A glutamate on one of the target's helices is the most distinctive residue of this site, an acidic side chain set among polar and hydrophobic neighbours. The target is a DUF4375 domain-containing protein from an unclassified Hymenobacter, possibly just one domain of it, and the binder is a 113-residue nanobody. Nothing here has been made or tested, so structures and outcomes alike are computed predictions.

Target sequence: MLDLQSLTDDELLNYVVDYAFQQEERLTELSVPVQTVYFISNFEAEFYNGGIQQFLTNSSGQFAKETAASFASIGASGLAALLQEAAALGPESTDEEALAKLNHELHAIYPTSAEGNVGDQLSSYLRNQPAESLPGISSPAAG

Starting binder, numbered sequentially rather than by an antibody scheme: DVQLQASGGGSVQAGGSLRLSCVASQNISNFYFLGWYRQVPGSQRERVALIFREEITYAGSVEGRFTISRDNAKNSIYLQMNNLKPEDSAVYYCRAVLFGDYWGQGTQVTVSS

In silico complex, binder last:
């Protein structure tokens, strides 16, 4: 068991990201906070490798709506709105102009928008979650 | 807020070898996008080698001669460059992605005939 208060924000986030990817085959069994980290991290990996089109056409695209909800949950409402646009286009879209425009808009504000930096928003979000929802982490708070 | 420090560049004769290193300011075990790029003045930066999740890819011009690797215990990414050619001369940059797009400052590689 890792002590939540002994972890820096970066250490906490890195730990949960690593766990989420190691448990990817069990995604639907993971807690909501871990799923949130997974969806956003998986989006980033796909997006930086091949833009929004790669995100949509790979298996990640089936979770476009959940990815949008994950950005909303951490307070990244601008990114959430763009991910909803991506979900509406869908994995089969051939609208090259819409995809290019969306890709440009995402590059302009990811990972830092007017609402803040996604990494900081995720670590803050995780610290506000119940300790039992964070795998292998305990909070001996006040105690 | 990841800082990347590239090193290991230098001058060698054609056919020689160099090993580039890139040290991250934090643990890189969860980084799923790590790469090396190079740039000749006046040209666009080109991808040389990439670790993407569990997959490794190389530019065709370096395949079989260059090897990208990582050492998570040392927070480091490496590029082993063998059988170097004059056309490999460039500034080499490491790149990492984790909630941000981070680049090293570059290290010069010069290969003379």
């Amino acid at each position: 068991m890792l002590d939540l208060q002994s972890l820096t924000d970066d250490e906490l986030l890195n730990y949960v990201v690593d766990y989420a990817f190691q448990q990817e085959e069990r995604l639907t069994e993971l807690s909501v906070p871990v799923q949130t980290v997974y969806f956003i991290s998986n989006f980033e990996a796909e997006f930086y490798n091949g833009g929004i089109q790669q995100f949509l056409t790979n298996s990640s695209g089936q979770f476009a709506k959940e990815t949008a909800a994950s950005f909303a949950s951490i307070g990244a409402s601008g990114l959430a709105a763009l991910l909803q646009e991506a979900a509406a286009l869908g994995p089969e879209s051939t609208d090259e102009e819409a995809l290019a425009k969306l890709n440009h808009e995402l590059h302009a504000i990811y990972p830092t928008s007017a609402e803040g930096n996604v990494g900081d928003q995720l670590s803050s979000y995780l610290r506000n979650q119940p300790a039992e929802s964070l795998p292998g982490i305990s909070s001996p708070a006040a105690g | 807020d990841v800082q990347l420090q590239a090193s290991g560049g230098g001058s060698v004769q054609a056919g020689g070898s160099l090993r580039l290193s890139c040290v991250a300011s934090q643990n890189i075990s969860n980084f799923y996008f790590l790469g090396w790029y190079r740039q000749v003045p006046g040209s666009q930066r080109e991808r040389v080698a990439l670790i993407f999740r569990e997959e490794i890819t190389y530019a065709g011009s370096v395949e079989g001669r260059f090897t990208i690797s990582r050492d998570n215990a040392k927070n480091s990414i490496y590029l082993q460059m063998n059988n170097l050619k004059p056309e490999d001369s460039a500034v080499y940059y490491c790149r990492a992605v984790l909630f941000g797009d981070y680049w090293g400052q570059g290290t010069q590689v010069t290969v003379s005939s």

That glutamate is E44. In the starting complex, it hydrogen-bonds to the backbone of the binder's F99 and G100, in the CDR3 loop, and to Y32 in CDR1. F99 also rests against the target's L13, V17, S41, G119 and L122, while the binder's V97 and D101 touch target Y48. In CDR2, F52 lies on the target's A45 and N49, and R53 forms salt bridges to target E24 and E46. Each step alters the best design so far.

## Step 1: Y32S and L50T

Against the starting design, Y32S with L50T is predicted to make a better binder. In CDR1, Y32 lies against the target's F21, S41 and A45 and hydrogen-bonds to E44 and the S41 backbone, whereas the small serine touches only A45. Position 50, in CDR2, just grazes target N49 as either residue. Elsewhere, binder R95 gains contact with target Y48, and binder N30 stops resting on target N14. The contacts do not explain the gain, and neither replacement can be credited alone. Both carry forward.

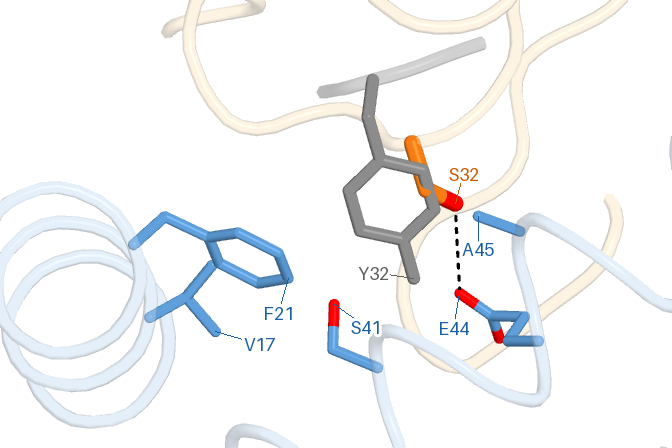
Y32S beside target F21, S41, E44 and A45, with the old side chain gray, the new one orange and the target's residues blue. Here and below, any dashes link polar atoms that lie close in one sampled model; only those that persist from model to model count as bonds in the text.

## Step 2: F33G

Variant F33G behaves in the prediction as a greatly improved binder. This CDR1 phenylalanine leans on target N49, and glycine makes no lasting contact. However, binder R47 now hydrogen-bonds to N49, including its backbone, and binder S32 settles against target E44, although F52, R95 and F99 each give up some contact. Removing the ring plausibly lets polar partners reach the asparagine. F33G is kept.

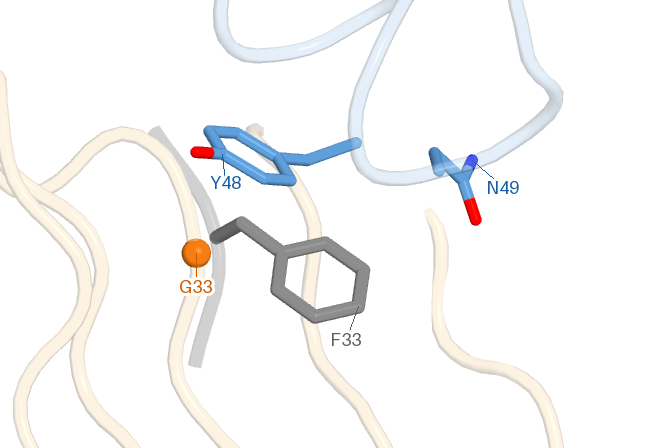
F33G near target Y48 and N49.

## Step 3: E55L and F99H

Following E55L and F99H, the modelled complex is far less stable. Beforehand, E55 in CDR2 hydrogen-bonds to target N49, and F99 sits against the target's L13, V17, G119 and L122. The variant cannot be placed reliably, so its contacts are unknown. Leucine's side chain cannot hydrogen-bond, and histidine brings polarity to a largely nonpolar patch, so either could be responsible. Neither is kept.

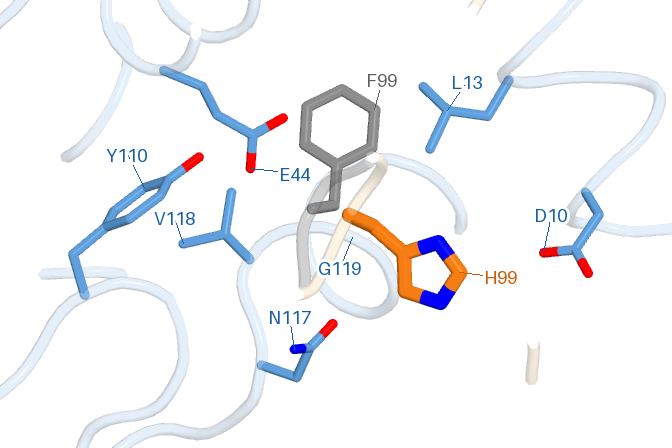
F99H laid onto the earlier design's pose, near target L13, E44, Y110, V118 and G119.

## Step 4: F52Y

For F52Y, the predicted call is essentially no change in binding. Both rings lie against the target's A45, Y48 and N49, and binder R95 regains contact with Y48. Tyrosine preserves the flat aromatic surface, while its hydroxyl finds no hydrogen-bond partner on the target. The best design so far retains F52.

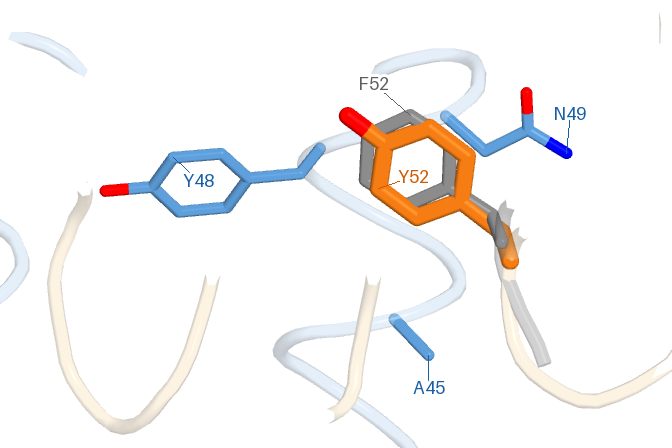
F52Y against target A45, Y48 and N49.

## Step 5: E55R and R95K

My read on E55R with R95K is a probable large loss in predicted affinity. E55 supplies a hydrogen bond to target N49, while R95, in CDR3, only brushes target Y48. No dependable pose emerges for the variant. Reversing the charge at position 55 may disrupt that bond, but the shorter lysine could also disturb the support of CDR3. Both replacements are dropped.

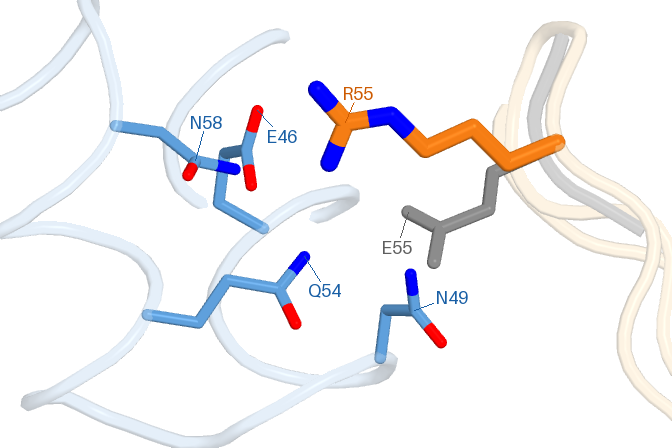
E55R laid onto the earlier design's pose, near target E46, N49, Q54 and N58.

## Step 6: S32K

Against the best design so far, S32K is predicted to leave a much poorer binder. Serine hydrogen-bonds to target E44 and nestles against it and A45. Lysine loses all of this and touches target F21 instead. A positive charge near a glutamate looks attractive, but the long side chain apparently cannot pair with it from here. S32 stays.

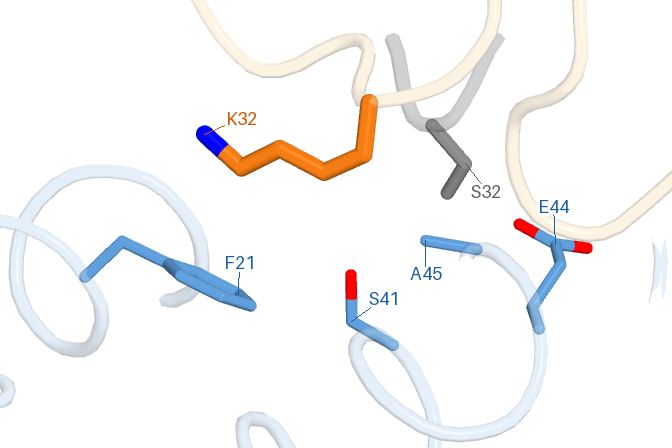
S32K among target F21, S41, E44 and A45.

## Step 7: F52L

Variant F52L is modelled as a severely compromised binder. Leucine keeps the target's A45 and N49 and picks up E46, but loses Y48. New contacts from binder R53 to target S41 and binder F99 to target I40 do not compensate. Since tyrosine is tolerated here, the likely requirement is an aromatic ring that reaches Y48. F52 stays.

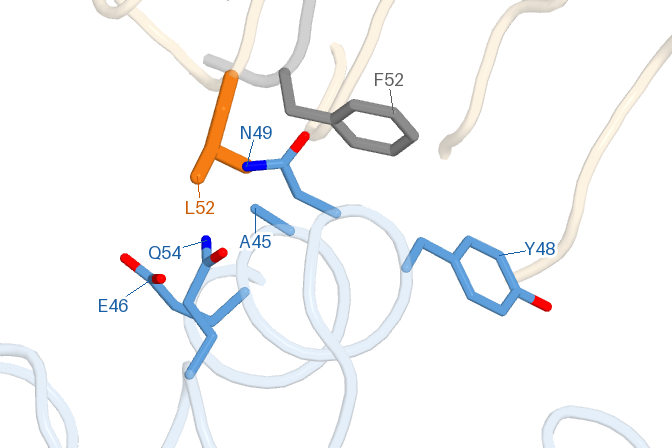
F52L near target A45, E46, Y48 and N49.

## Step 8: R53M

Following R53M, the computed complex is much less stable. This CDR2 arginine lies along the target's F21 and A45, forms a salt bridge with E24 and hydrogen-bonds to N42. Methionine preserves the nonpolar contacts but neither polar one, and binder S32 no longer rests against target E44. The charged tip therefore seems to matter in this design, and R53 is retained.

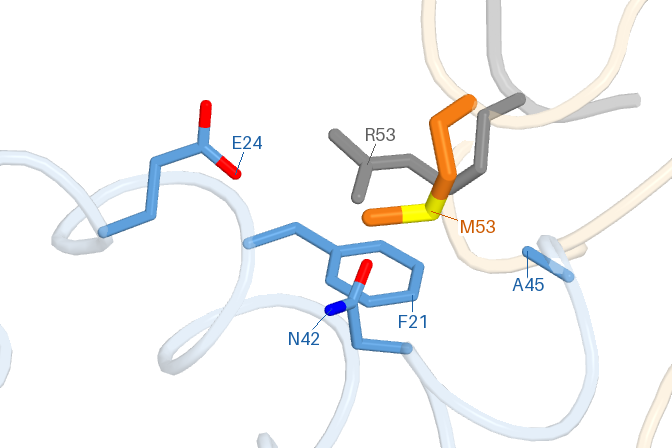
R53M with target F21, E24, N42 and A45.

## Step 9: F99G

The predicted call on F99G is sharply reduced binding. Glycine removes the ring that meets the target's L13, V17, G119 and L122, and the binder no longer has a trustworthy placement. Glycine could in principle still make the backbone hydrogen bond to target E44, but an empty hydrophobic patch and a floppier CDR3 probably undermine the fit. F99 stays.

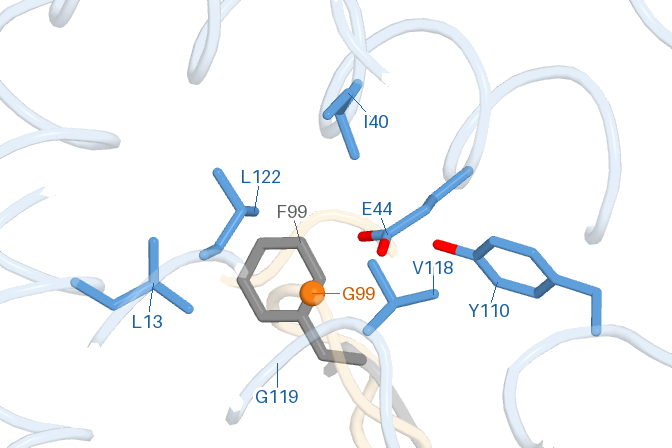
F99G near target L13, I40, E44, V118, G119 and L122.

## Step 10: L98Y

I read L98Y as a probable gain in predicted affinity. This CDR3 leucine only skims the target's N14 and E44. Tyrosine both rests against N14 and hydrogen-bonds to it. A longer side chain with a polar tip suits an asparagine, which may explain the improvement. Y98 joins the best design so far.

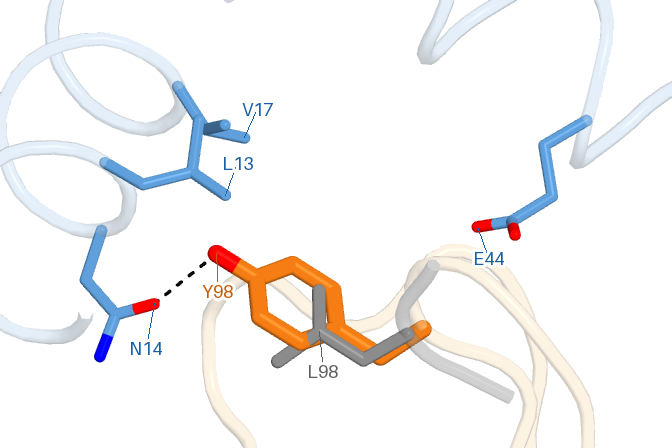
L98Y near target L13, N14, V17 and E44.

## Step 11: S32N and Y98L

Compared with the best design so far, S32N with Y98L is expected to give a poorer binder. N32 keeps the hydrogen bond to target E44 and the contact with A45, but leans on S41 rather than E44. L98 gives up the bond to target N14. Binder F99 gains target S41, while binder D101 loses target Y48. Undoing the previous gain could account for the decline, so the effect of N32 remains uncertain. Neither is kept.

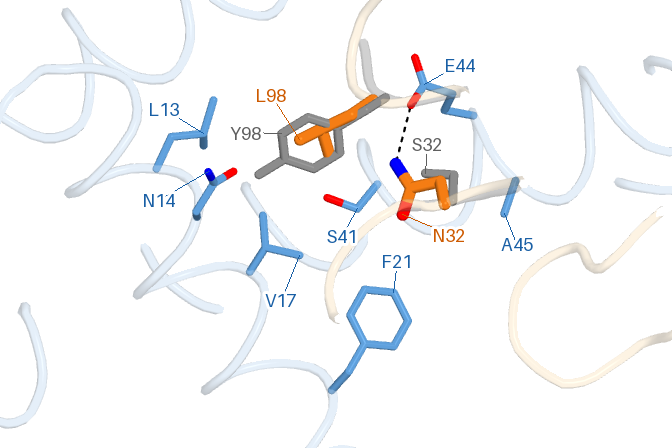
S32N and Y98L with target N14, V17, F21, S41, E44 and A45.

## Step 12: F52L and R53N

The variant carrying F52L and R53N behaves computationally as a badly compromised binder. L52 holds only target N49, losing A45 and Y48. R53, whose only steady contact in the best design so far is target F21, becomes an asparagine that merely grazes N42, A45 and E46. Binder E55 loses its bond to N49, although F99 gains target I40 and S41. F52L already fares badly alone, so this says little about R53N. Both are discarded.

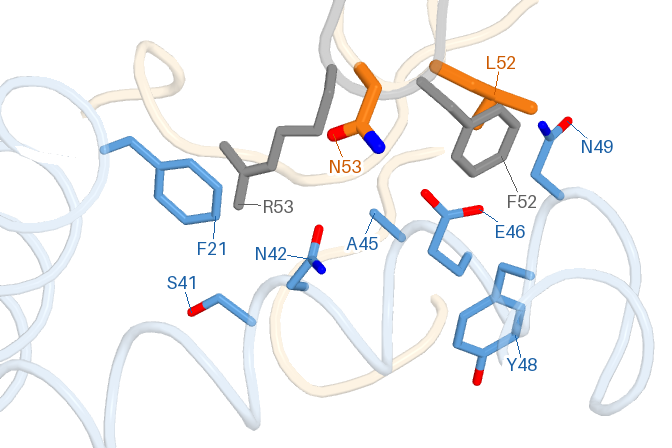
F52L and R53N near target F21, N42, A45, E46, Y48 and N49.

## Step 13: F99V

With F99V, the complex is predicted to be far less stable. The phenylalanine now touches target V118 as well as L13, V17, G119 and L122, and valine yields no credible pose. Valine is hydrophobic, but it is short and branches next to the backbone, so it probably cannot span this patch. F99 is retained.

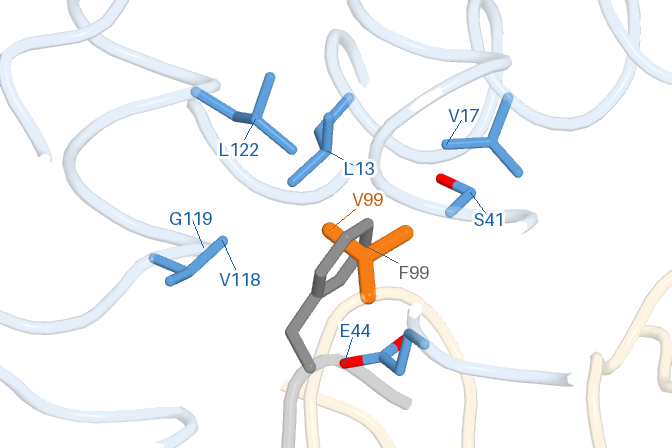
F99V near target L13, V17, V118, G119 and L122.

## Step 14: S32G and G100P

For S32G with G100P, the predicted call is greatly weakened binding. Both original residues hydrogen-bond to target E44, S32 from CDR1 and G100 through the CDR3 backbone. The variant's placement is too uncertain to read. Glycine lacks serine's hydroxyl, and proline has no backbone NH to donate, so both bonds are presumably lost, though their separate costs are unknown. Neither replacement carries forward.

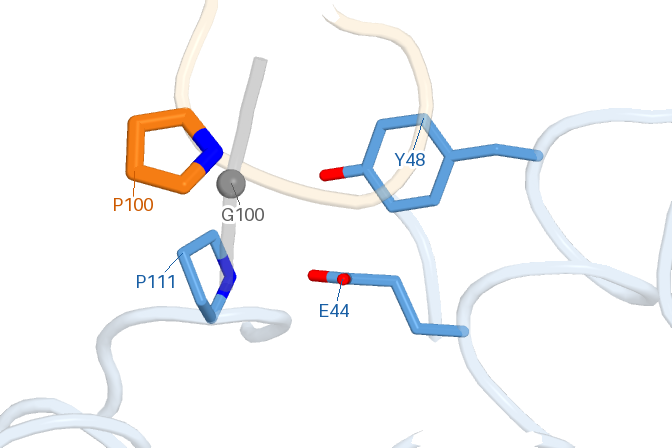
G100P laid onto the earlier design's pose, near target E44, Y48 and P111.

## Step 15: F99L

My reading of F99L is that predicted affinity probably falls steeply. Once more, no reliable pose replaces the one in which F99 meets the target's L13, V17, V118, G119 and L122. Leucine is larger than valine and strongly hydrophobic, so oiliness alone seems insufficient. The size and flat shape of the phenyl ring are the likelier requirement, and F99 stays.

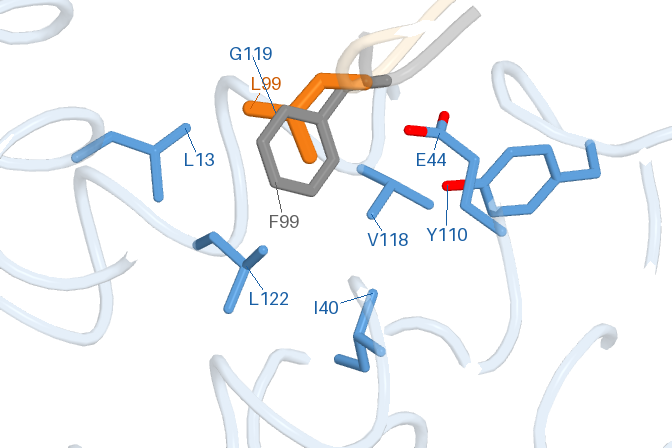
F99L laid onto the earlier design's pose, near target L13, I40, V118, G119 and L122.

## Step 16: N30S

Against the best design so far, N30S is predicted to leave binding about the same. In CDR1, both residues touch target V17 and hydrogen-bond to the backbone of target N14. Serine adds further contact and bonding with N14, while binder Y98 shifts its own bond to the N14 backbone. These rearrangements appear to even out, and N30 is retained.

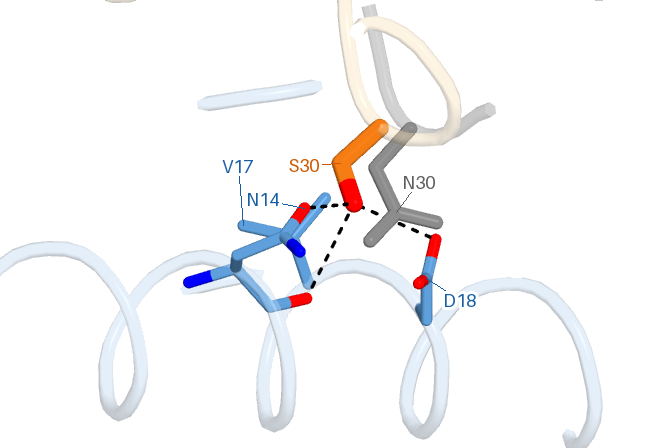
N30S beside target N14, V17 and D18.

## Step 17: Y98P

Variant Y98P is modelled as a heavily compromised binder, with no convincing pose. Proline cannot reproduce tyrosine's hydrogen bond to target N14. Leucine lacks that bond too, yet still allows a complex, so proline probably does further harm by constraining the backbone just ahead of binder F99 and G100. Y98 stays.

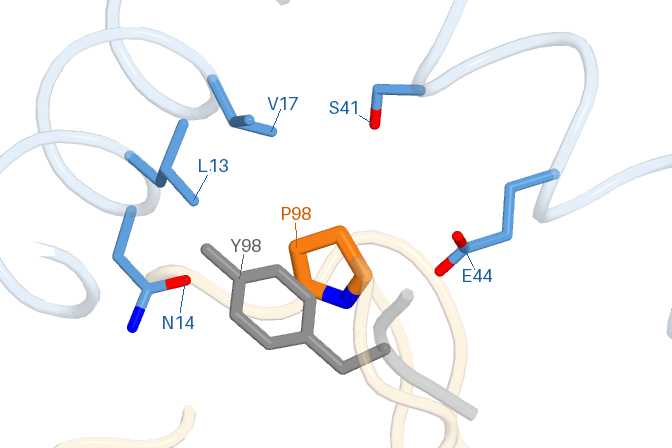
Y98P near target L13, N14, V17, S41 and E44.

## What the target wants

The best design overall comes from step 10 and carries Y32S, F33G, L50T and L98Y. It is predicted to bind far better than the start, with a confidently modelled interface.

Final binder: DVQLQASGGGSVQAGGSLRLSCVASQNISNFSGLGWYRQVPGSQRERVATIFREEITYAGSVEGRFTISRDNAKNSIYLQMNNLKPEDSAVYYCRAVYFGDYWGQGTQVTVSS

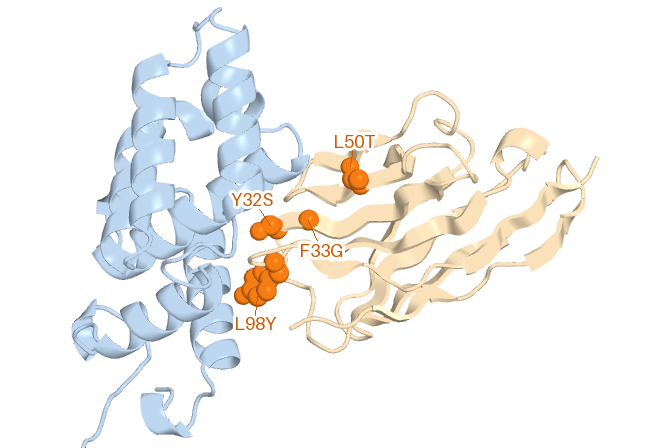
The whole final complex, with the target pale blue, the binder pale orange and the side chains that differ from the start as orange spheres.

The predictions favor a binder anchored by CDR3. Position 99 wants phenylalanine against the target's L13, V17, V118, G119 and L122, with the backbone of residues 99 and 100 free to hydrogen-bond to target E44. Tyrosine at 98 engages target N14, while binder V97 and D101 cover target Y48.

In CDR1, they favor a small polar serine at 32 beside target E44, glycine at 33 to leave room around target N49, and either asparagine or serine at 30. In CDR2, they favor an aromatic ring at 52 over the target's A45, Y48 and N49, and arginine at 53, although its salt bridge is absent from the final model. Binder E55 hydrogen-bonds to N49, but neither it nor T50 is tested alone.

The predictions argue against smaller aliphatic residues or glycine at 99, leucine at 52, methionine at 53, lysine at 32, the original bulky ring at 33, and proline at 98 or, less certainly, at 100.